# Mutating a minibinder against a GAF domain-containing protein

The binder covered a mostly helical surface of its target, a GAF domain-containing protein from Betaproteobacteria. There, a helix near the N-terminus and another near the C-terminus presented methionine, leucine and phenylalanine side chains among polar and charged ones, with a strand at the edge of the site.

Target sequence: MFDKTLVMAIAKRLMDGSTQPEDFYREITRTLAEQMGSTRASLWIYPDPLLRDRIECLSLYDRTDAAWSQGAVLKEDDFGPYFEAMRRDNLIVASDARSNPLTSCFNEIYFEPLGIYSLLDVGITVANQPYGLFCCENTTDVLEWTPEHVEYLRQVGTLLGFALRKAQASTAVAA

Starting binder, 63 residues: MKKLVDFLVANSSDALEFYQMYARQMSGKDTFEFKTDKQPETMLELLRVVLGDEEYERLKKAA

Folding the sequences together gives this model.
Amino acid sequence: MFDKTLVMAIAKRLMDGSTQPEDFYREITRTLAEQMGSTRASLWIYPDPLLRDRIECLSLYDRTDAAWSQGAVLKEDDFGPYFEAMRRDNLIVASDARSNPLTSCFNEIYFEPLGIYSLLDVGITVANQPYGLFCCENTTDVLEWTPEHVEYLRQVGTLLGFALRKAQASTAVAA
Amino acid sequence: MKKLVDFLVANSSDALEFYQMYARQMSGKDTFEFKTDKQPETMLELLRVVLGDEEYERLKKAA
């Protein structure tokens, strides 16, 4: 069902330095939305990886508009159950996200204004530290997440977390 | 295929690191969903990316 060829090519280019960070974020989020069949796919970072009390969007692709955005911030003060669950499990599988007790906190200020019904989020680790997460969301109606969706996103998250570490080490070396 | 995975993990620090990250990620907290040993073809595809084609083929020939 899920062909990893595209995400593997993206990871290779990141690790060998042939793609720029901005292009990498845009490529991976579009590929994820298309492969997962979700309306939206996004990459978020934890600015404070120790607290993991807020996430900032590095890139979001929306298939409806065929367009990218970035810069959104979601905070634990507004969305407590979600952040607690992500710290605990690094995974939230919410096909009916508006009814799920871990994600219904998003209803008034995030899900309803954007027409979101489903959410599948997977944490990403880099060098044994929490780094961020991939978020796949569906608008218009509920998308039933399958075990294959979860497996694929976890596999992609692992590959890209490793690739990010290799790329960061390559570009951060002063000597 | 499982024997090749074991060889790569034993002979490359990058392969070992990725394998450990994968095992952690795929198991989830307090769940028994980890199936890496049951899908060695998938692990080999990912390790080829992790190692790069040249190093992957070099180690594969040595196995």
């Amino acid at each position: 069902m899920f062909d990893k060829t595209l995400v593997m090519a993206i990871a290779k280019r990141l690790m060998d330095g042939s793609t720029q960070p901005e292009d990498f974020y845009r490529e991976i989020t579009r590929t994820l939305a298309e492969q997962m069949g979700s309306t939206r796919a996004s990459l978020w970072i934890y600015p404070d990886p120790l607290l993991r009390d807020r996430i900032e969007c590095l890139s979001l692709y929306d298939r409806t508009d065929a367009a990218w955005s970035q810069g959104a911030v979601l905070k634990e003060d507004d969305f407590g159950p979600y952040f607690e669950a992500m710290r605990r499990d690094n995974l939230i599988v919410a096909s009916d996200a508006r009814s799920n007790p871990l994600t219904s906190c998003f209803n008034e200020i995030y899900f309803e204004p954007l027409g979101i019904y489903s959410l599948l989020d997977v944490g990403i680790t880099v060098a044994n530290q929490p780094y961020g997460l991939f978020c796949c969301e569906n608008t218009t109606d509920v998308l039933e997440w399958t075990p294959e969706h979860v497996e694929y996103l976890r596999q992609v998250g692992t590959l890209l977390g490793f690739a990010l570490r290799k790329a960061q080490a390559s570009t951060a070396v002063a000597a | 295929m499982k024997k090749l995975v074991d060889f790569l993990v034993a002979n490359s620090s990058d392969a070992l690191e990725f394998y450990q990250m994968y095992a952690r990620q795929m198991s989830g907290k307090d769940t028994f969903e980890f199936k890496t040993d049951k899908q060695p073809e998938t692990m080999l595809e990912l390790l080829r990316v992790v190692l790069g084609d040249e190093e992957y083929e070099r180690l594969k020939k040595a196995a």

The binder's helix 2 ran along the target from E151 to K166, while its helix 3 reached target M8 and K12. All structures were predicted and all outcomes came from comparing computed interface scores, so nothing was measured. Each mutant was made from the template, the best design up to that point, and compared with it. Mutations always refer to the binder.

## M26Q+E45W

With M26Q+E45W, the modelled interface deteriorated sharply. Binder M26 had rested against target E151, R154 and Q155, while E45 on helix 3 had only grazed target K4 and M8. The mutant could not be placed reliably, so lost packing at 26 and added bulk at 45 both remained possible causes.

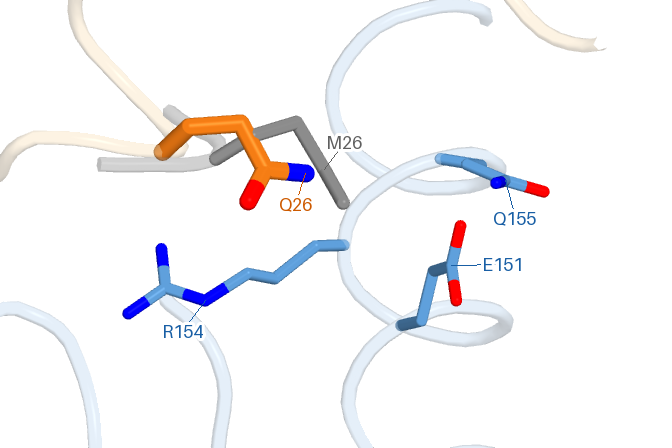
M26Q beside target E151, R154 and Q155, with the old side chain gray, the new one orange and target residues blue, as in all close-ups. The close-ups each come from a single predicted structure, whose polar contacts are dashed; the discussion ignores those that don't recur across predictions.

## D14K

D14K scored far below the template. Binder D14, early in helix 2, had touched target F162 and formed salt bridges with R165 and K166. The mutant's pose was uncertain, but a lysine facing these positive residues probably turned attraction into repulsion.

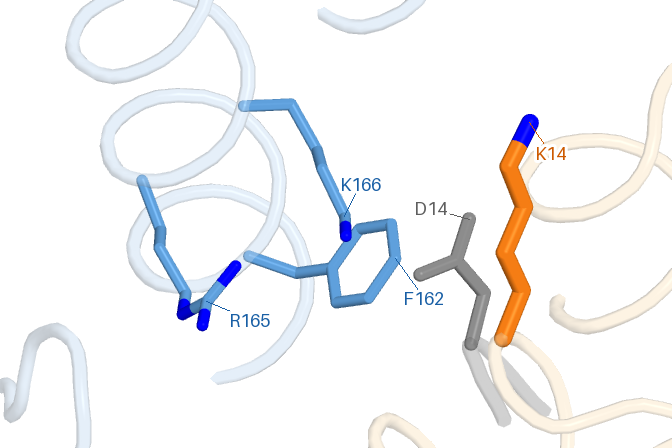
D14K with target F162, R165 and K166.

## M26A+Q39N

M26A+Q39N underperformed badly in silico. Alanine kept only a faint touch on target R154, and the shorter amide at 39 lost the hydrogen bond to target E151. Binder T42 gained contact with target K4. The lost methionine packing was a plausible cause, though neither mutation was tested alone.

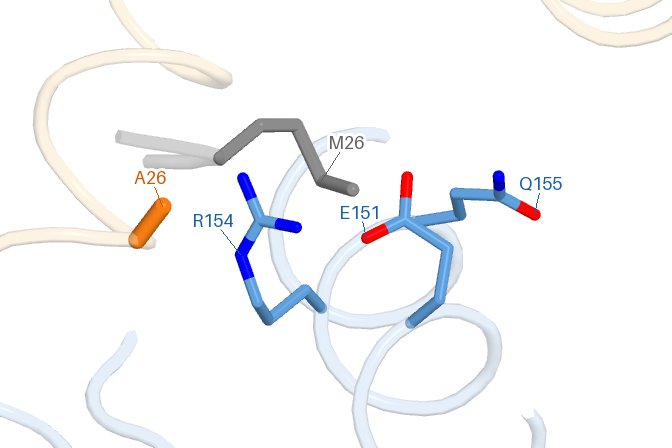
M26A with target E151, R154 and Q155.

## Q25T

Q25T was inferior by the score. Binder Q25 had hydrogen-bonded to the backbone of target G123 and lain against R154, which its own backbone also bonded. In the mutant the pose shifted: T25 met target K4, and binder F18 and Y22 moved onto target M8. Threonine was probably too short to reach the strand and hold the original arrangement.

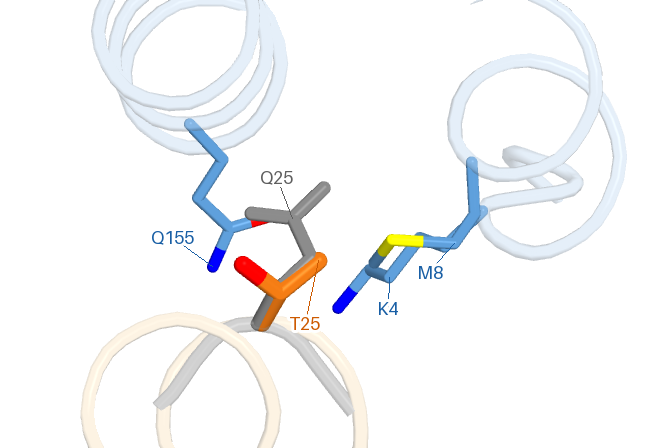
Q25T with target K4, M8 and Q155, the old binder overlaid on the new pose.

## V5F+T42E

V5F+T42E scored about level with the template and was not kept. Position 5, in helix 1, made no lasting target contact with either side chain, and position 42 stayed at the fringe of target K4 and Q155. The hydrogen bond from binder Q39 to target E151 disappeared, suggesting that it mattered little.

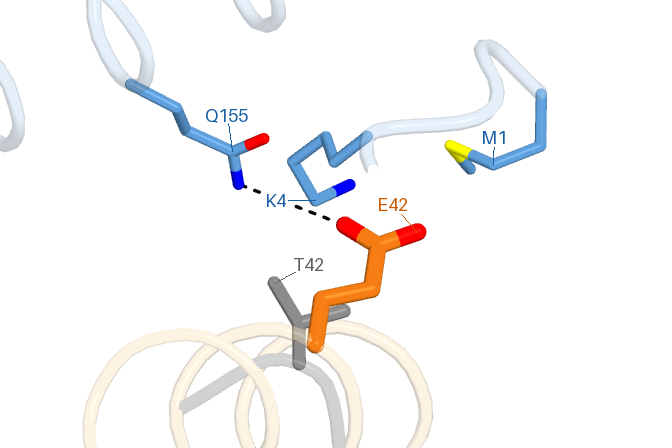
T42E with target M1, K4 and Q155.

## M21A

M21A improved the modelled interface and became the template. The methionine in helix 2 had lain against target G161 and F162, whereas alanine only brushed T158. Binder D53 also lost its salt bridge to target K12. These losses did not explain the gain, though a small side chain may have let the helices fit together more easily.

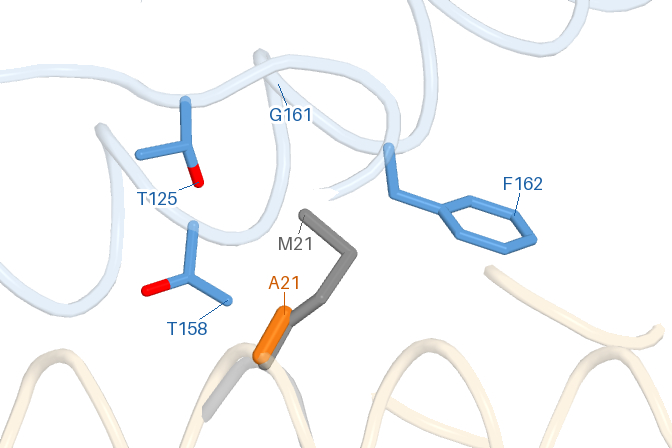
M21A with target T125, T158, G161 and F162.

## M26F

M26F outperformed the M21A template in silico and was carried forward. Like methionine, the ring contacted target E151, R154 and Q155, and its broad face may have covered their aliphatic portions better. Binder Q25 gained a further hydrogen bond to target R154, while binder Q39 lost its bond to target E151.

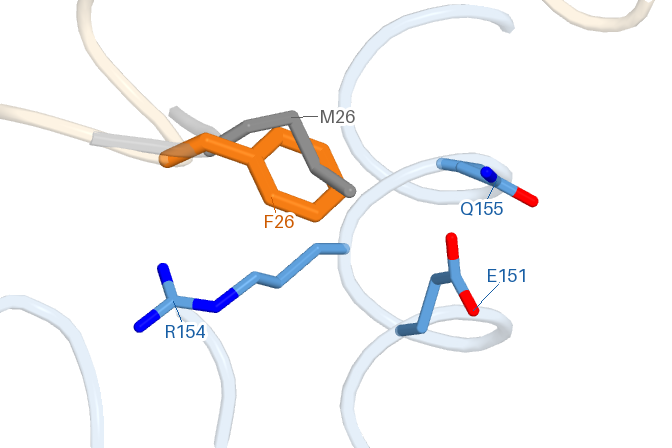
M26F with target E151, R154 and Q155.

## L46N

L46N scored far below the template, now M21A+M26F. The leucine in helix 3 had made only light contact with target K4, M8 and L159, yet the mutant yielded no dependable pose. A polar amide may have suited this largely nonpolar spot poorly, or disturbed the binder's own packing.

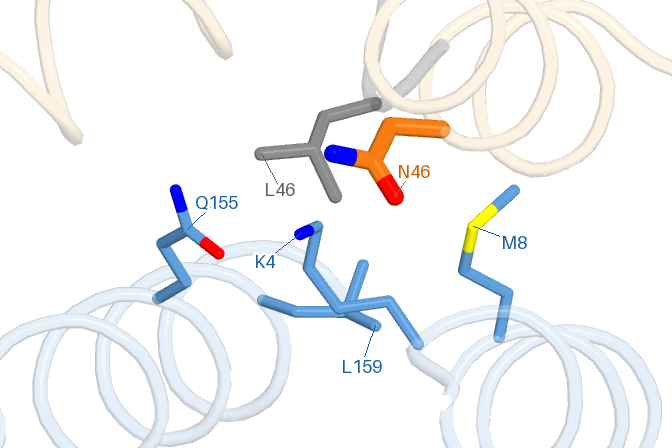
L46N with target K4, M8, Q155 and L159.

## T42Q+V50L

T42Q+V50L was markedly inferior by the score. Binder Q42 stayed peripheral, while L50 added target M15 and L159 to the valine's contact with F162. Meanwhile, binder F18 lost target L159, and binder V49 lost target K12. The larger leucine may have crowded its neighbours, but its effect was not separated from that of T42Q.

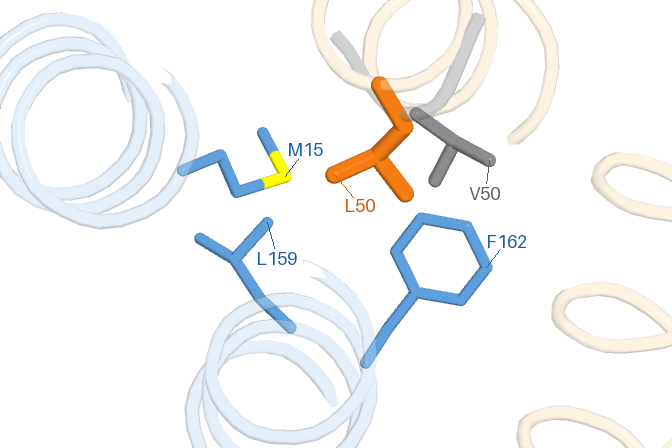
V50L with target M15, L159 and F162.

## E17Q+F26Y

The modelled interface deteriorated greatly with E17Q+F26Y. At binder position 17, a salt bridge to target R165 and packing against F162 and R165 gave way to just a hydrogen bond with R165. Binder Y26 lacked the contact with target Q155, and the binder's Q25 side chain lost its hydrogen bonds to target G123 and R154. The missing charge, the added hydroxyl or both could have been responsible.

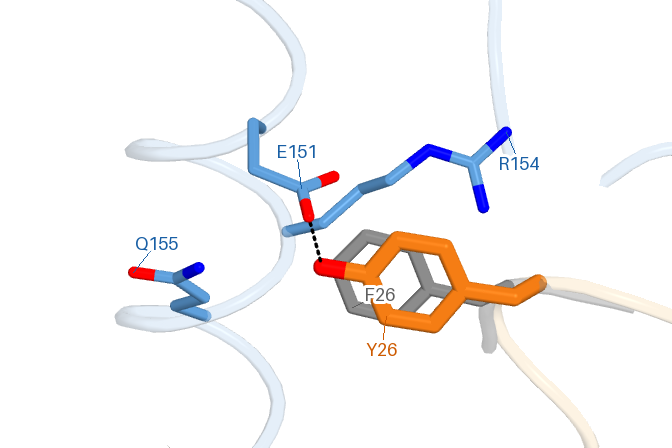
F26Y with target E151, R154 and Q155.

## S13P+L46F

S13P+L46F scored above the template, and both mutations joined M21A and M26F. Where leucine had hardly reached the target, F46 settled against target K4, M8, Q155 and L159. Position 13 had no consistent target contact before or after. Fuller packing by the ring was the visible explanation, but proline at the start of helix 2 may also have helped by stiffening the backbone.

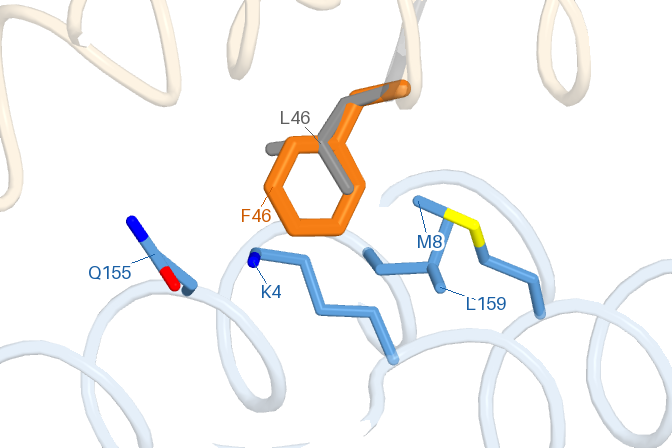
L46F with target K4, M8, Q155 and L159.

## Q25M

Q25M fell far below the new template in score. The glutamine's hydrogen bonds to target G123 and R154 vanished and the binder shifted, placing M25 among target K4, V7, M8, Q155, V156 and L159. Binder D14, E17 and F18 each lost a contact, as they had with Q25T. Since methionine has a similar reach to glutamine, the position seemed to need the amide itself.

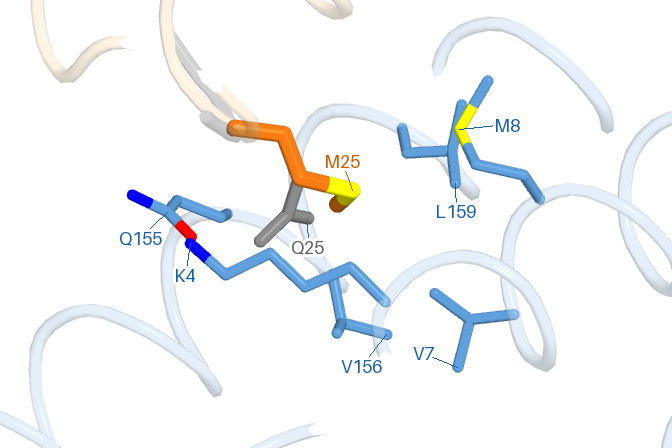
Q25M with target K4, V7, M8, Q155, V156 and L159, the old binder overlaid on the new pose.

## Y22D

Y22D underperformed by a wide margin in silico. The tyrosine in helix 2 had hydrogen-bonded to target Q155 and covered Q155 and T158, both of which aspartate scarcely reached. Binder Q25 also lost a hydrogen bond to target R154, so the ring probably supported neighbouring contacts too.

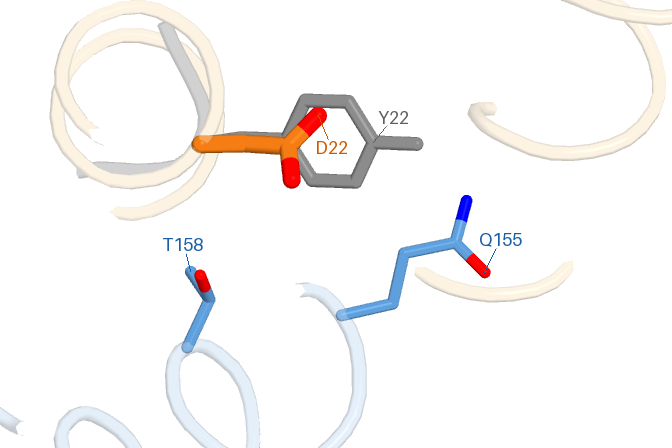
Y22D with target Q155 and T158.

## F26N

F26N was far inferior by the score. The ring's contacts with target E151, R154 and Q155 shrank to a light touch on R154, to which binder Q25 also lost a hydrogen bond. Although these target residues are polar, they appeared to favor a large nonpolar partner over a small amide.

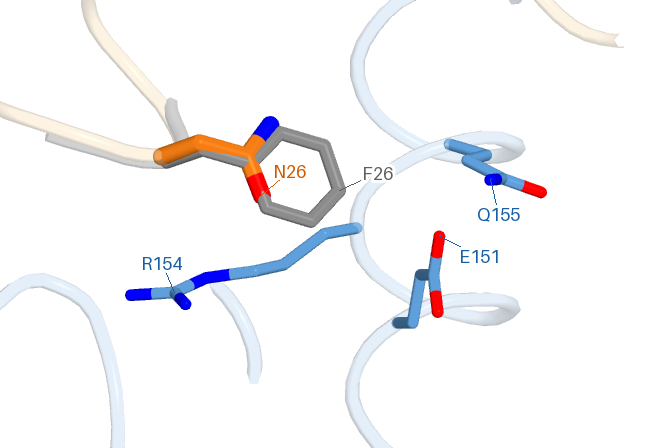
F26N with target E151, R154 and Q155.

## F18L+R24Y

F18L+R24Y scored below the template. Binder F18 had spanned target T158, L159 and F162, but leucine retained only F162. Position 24 traded its hydrogen bond and packing at target loop residue N128 for a bond to N90 and contact with T125. Binder Y22 lost target Q155, which binder T42 picked up, and binder D14 lost its packing against target K166. Reduced central packing was a plausible cause, though R24Y may have contributed.

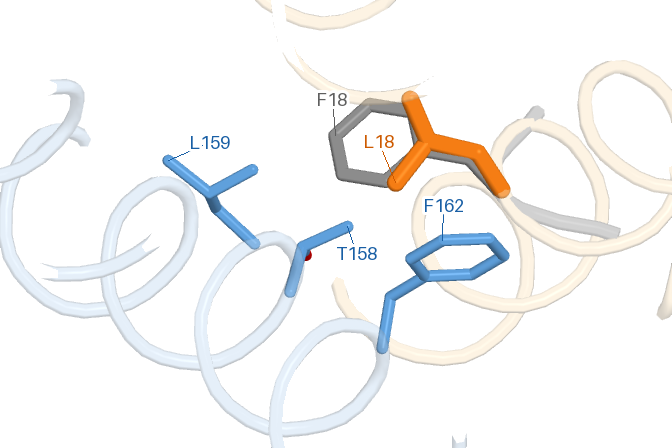
F18L with target T158, L159 and F162.

## F18D+F46D

F18D+F46D made the modelled interface deteriorate severely. Both rings had bordered target L159, with binder F18 also meeting target F162 and binder F46 meeting target M8. No trustworthy pose emerged. Burying carboxylates against nonpolar side chains was probably costly, but the share of each mutation was unknown.

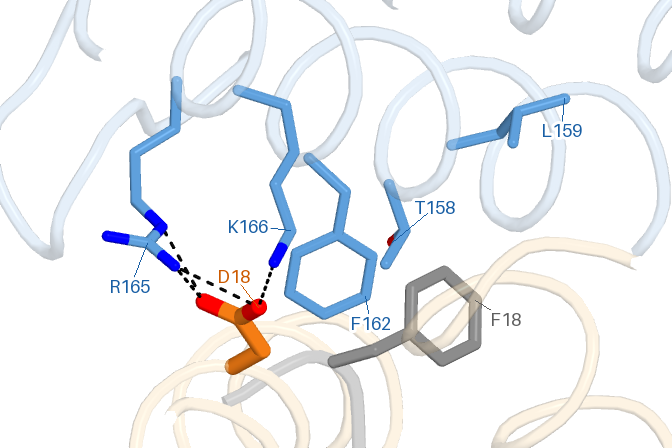
F18D with target T158, L159, F162, R165 and K166.

## A21E

A21E underperformed the template in silico. Glutamate formed hydrogen bonds to target T125 and the backbone of N128, while binder D14 lost its packing against target K166. The new bonds may not have repaid the cost of fitting in a long, charged side chain. Alanine had now outscored both methionine and glutamate, suggesting a preference for small size.

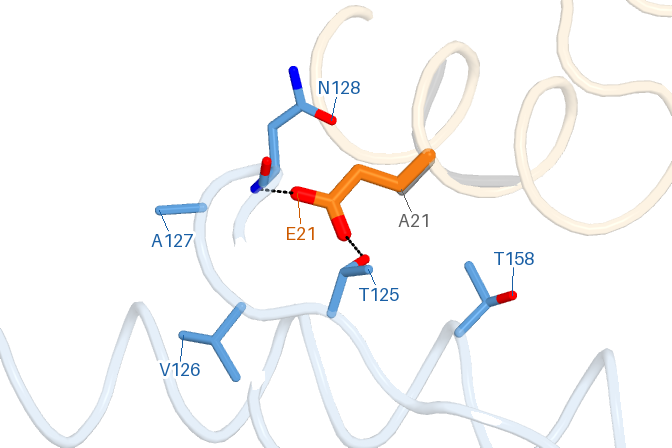
A21E with target T125, V126, A127, N128 and T158.

## S13P+M21A+M26F+L46F

The best design carried S13P+M21A+M26F+L46F. It scored far above the starting binder, and its interface was predicted with confidence.

Final sequence: MKKLVDFLVANSPDALEFYQAYARQFSGKDTFEFKTDKQPETMLEFLRVVLGDEEYERLKKAA

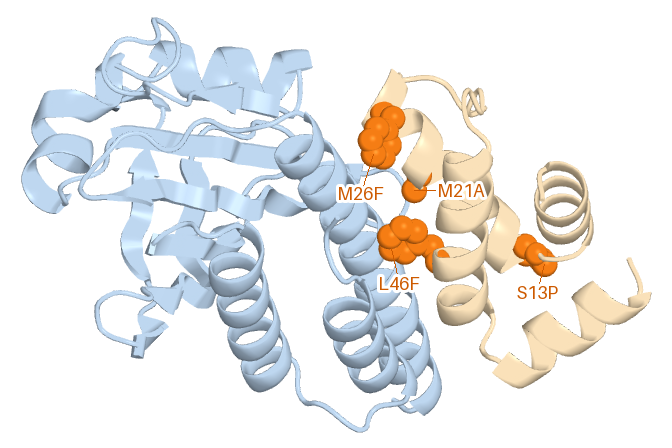
The final complex, with the target pale blue, the binder pale orange and the side chains that differ from the start as orange spheres.

## What the predictions favored

The predictions favored an aromatic core on the binder: F18 against target T158, L159 and F162, Y22 against target Q155 and T158, and F26 across target E151, R154 and Q155. On helix 3, F46 covered target K4, M8, Q155 and L159, although it was tested only together with S13P. Binder V49 and V50 completed the nonpolar patch, and position 21 did best as a small alanine.

Among the binder's polar positions, glutamine at 25 appeared to fix the pose through target G123 and R154. Acidic side chains at 14 and, less certainly, 17 suited target K166 and R165, while binder R24 reached target N128.

The changes to avoid, by these predictions, were a positive charge at 14, long side chains at 21, loss of the amide at 25, and small polar or acidic residues in the aromatic core. Extra contacts alone were a poor guide, since mutants that gained them at 21, 25 or 50 lost others and scored lower.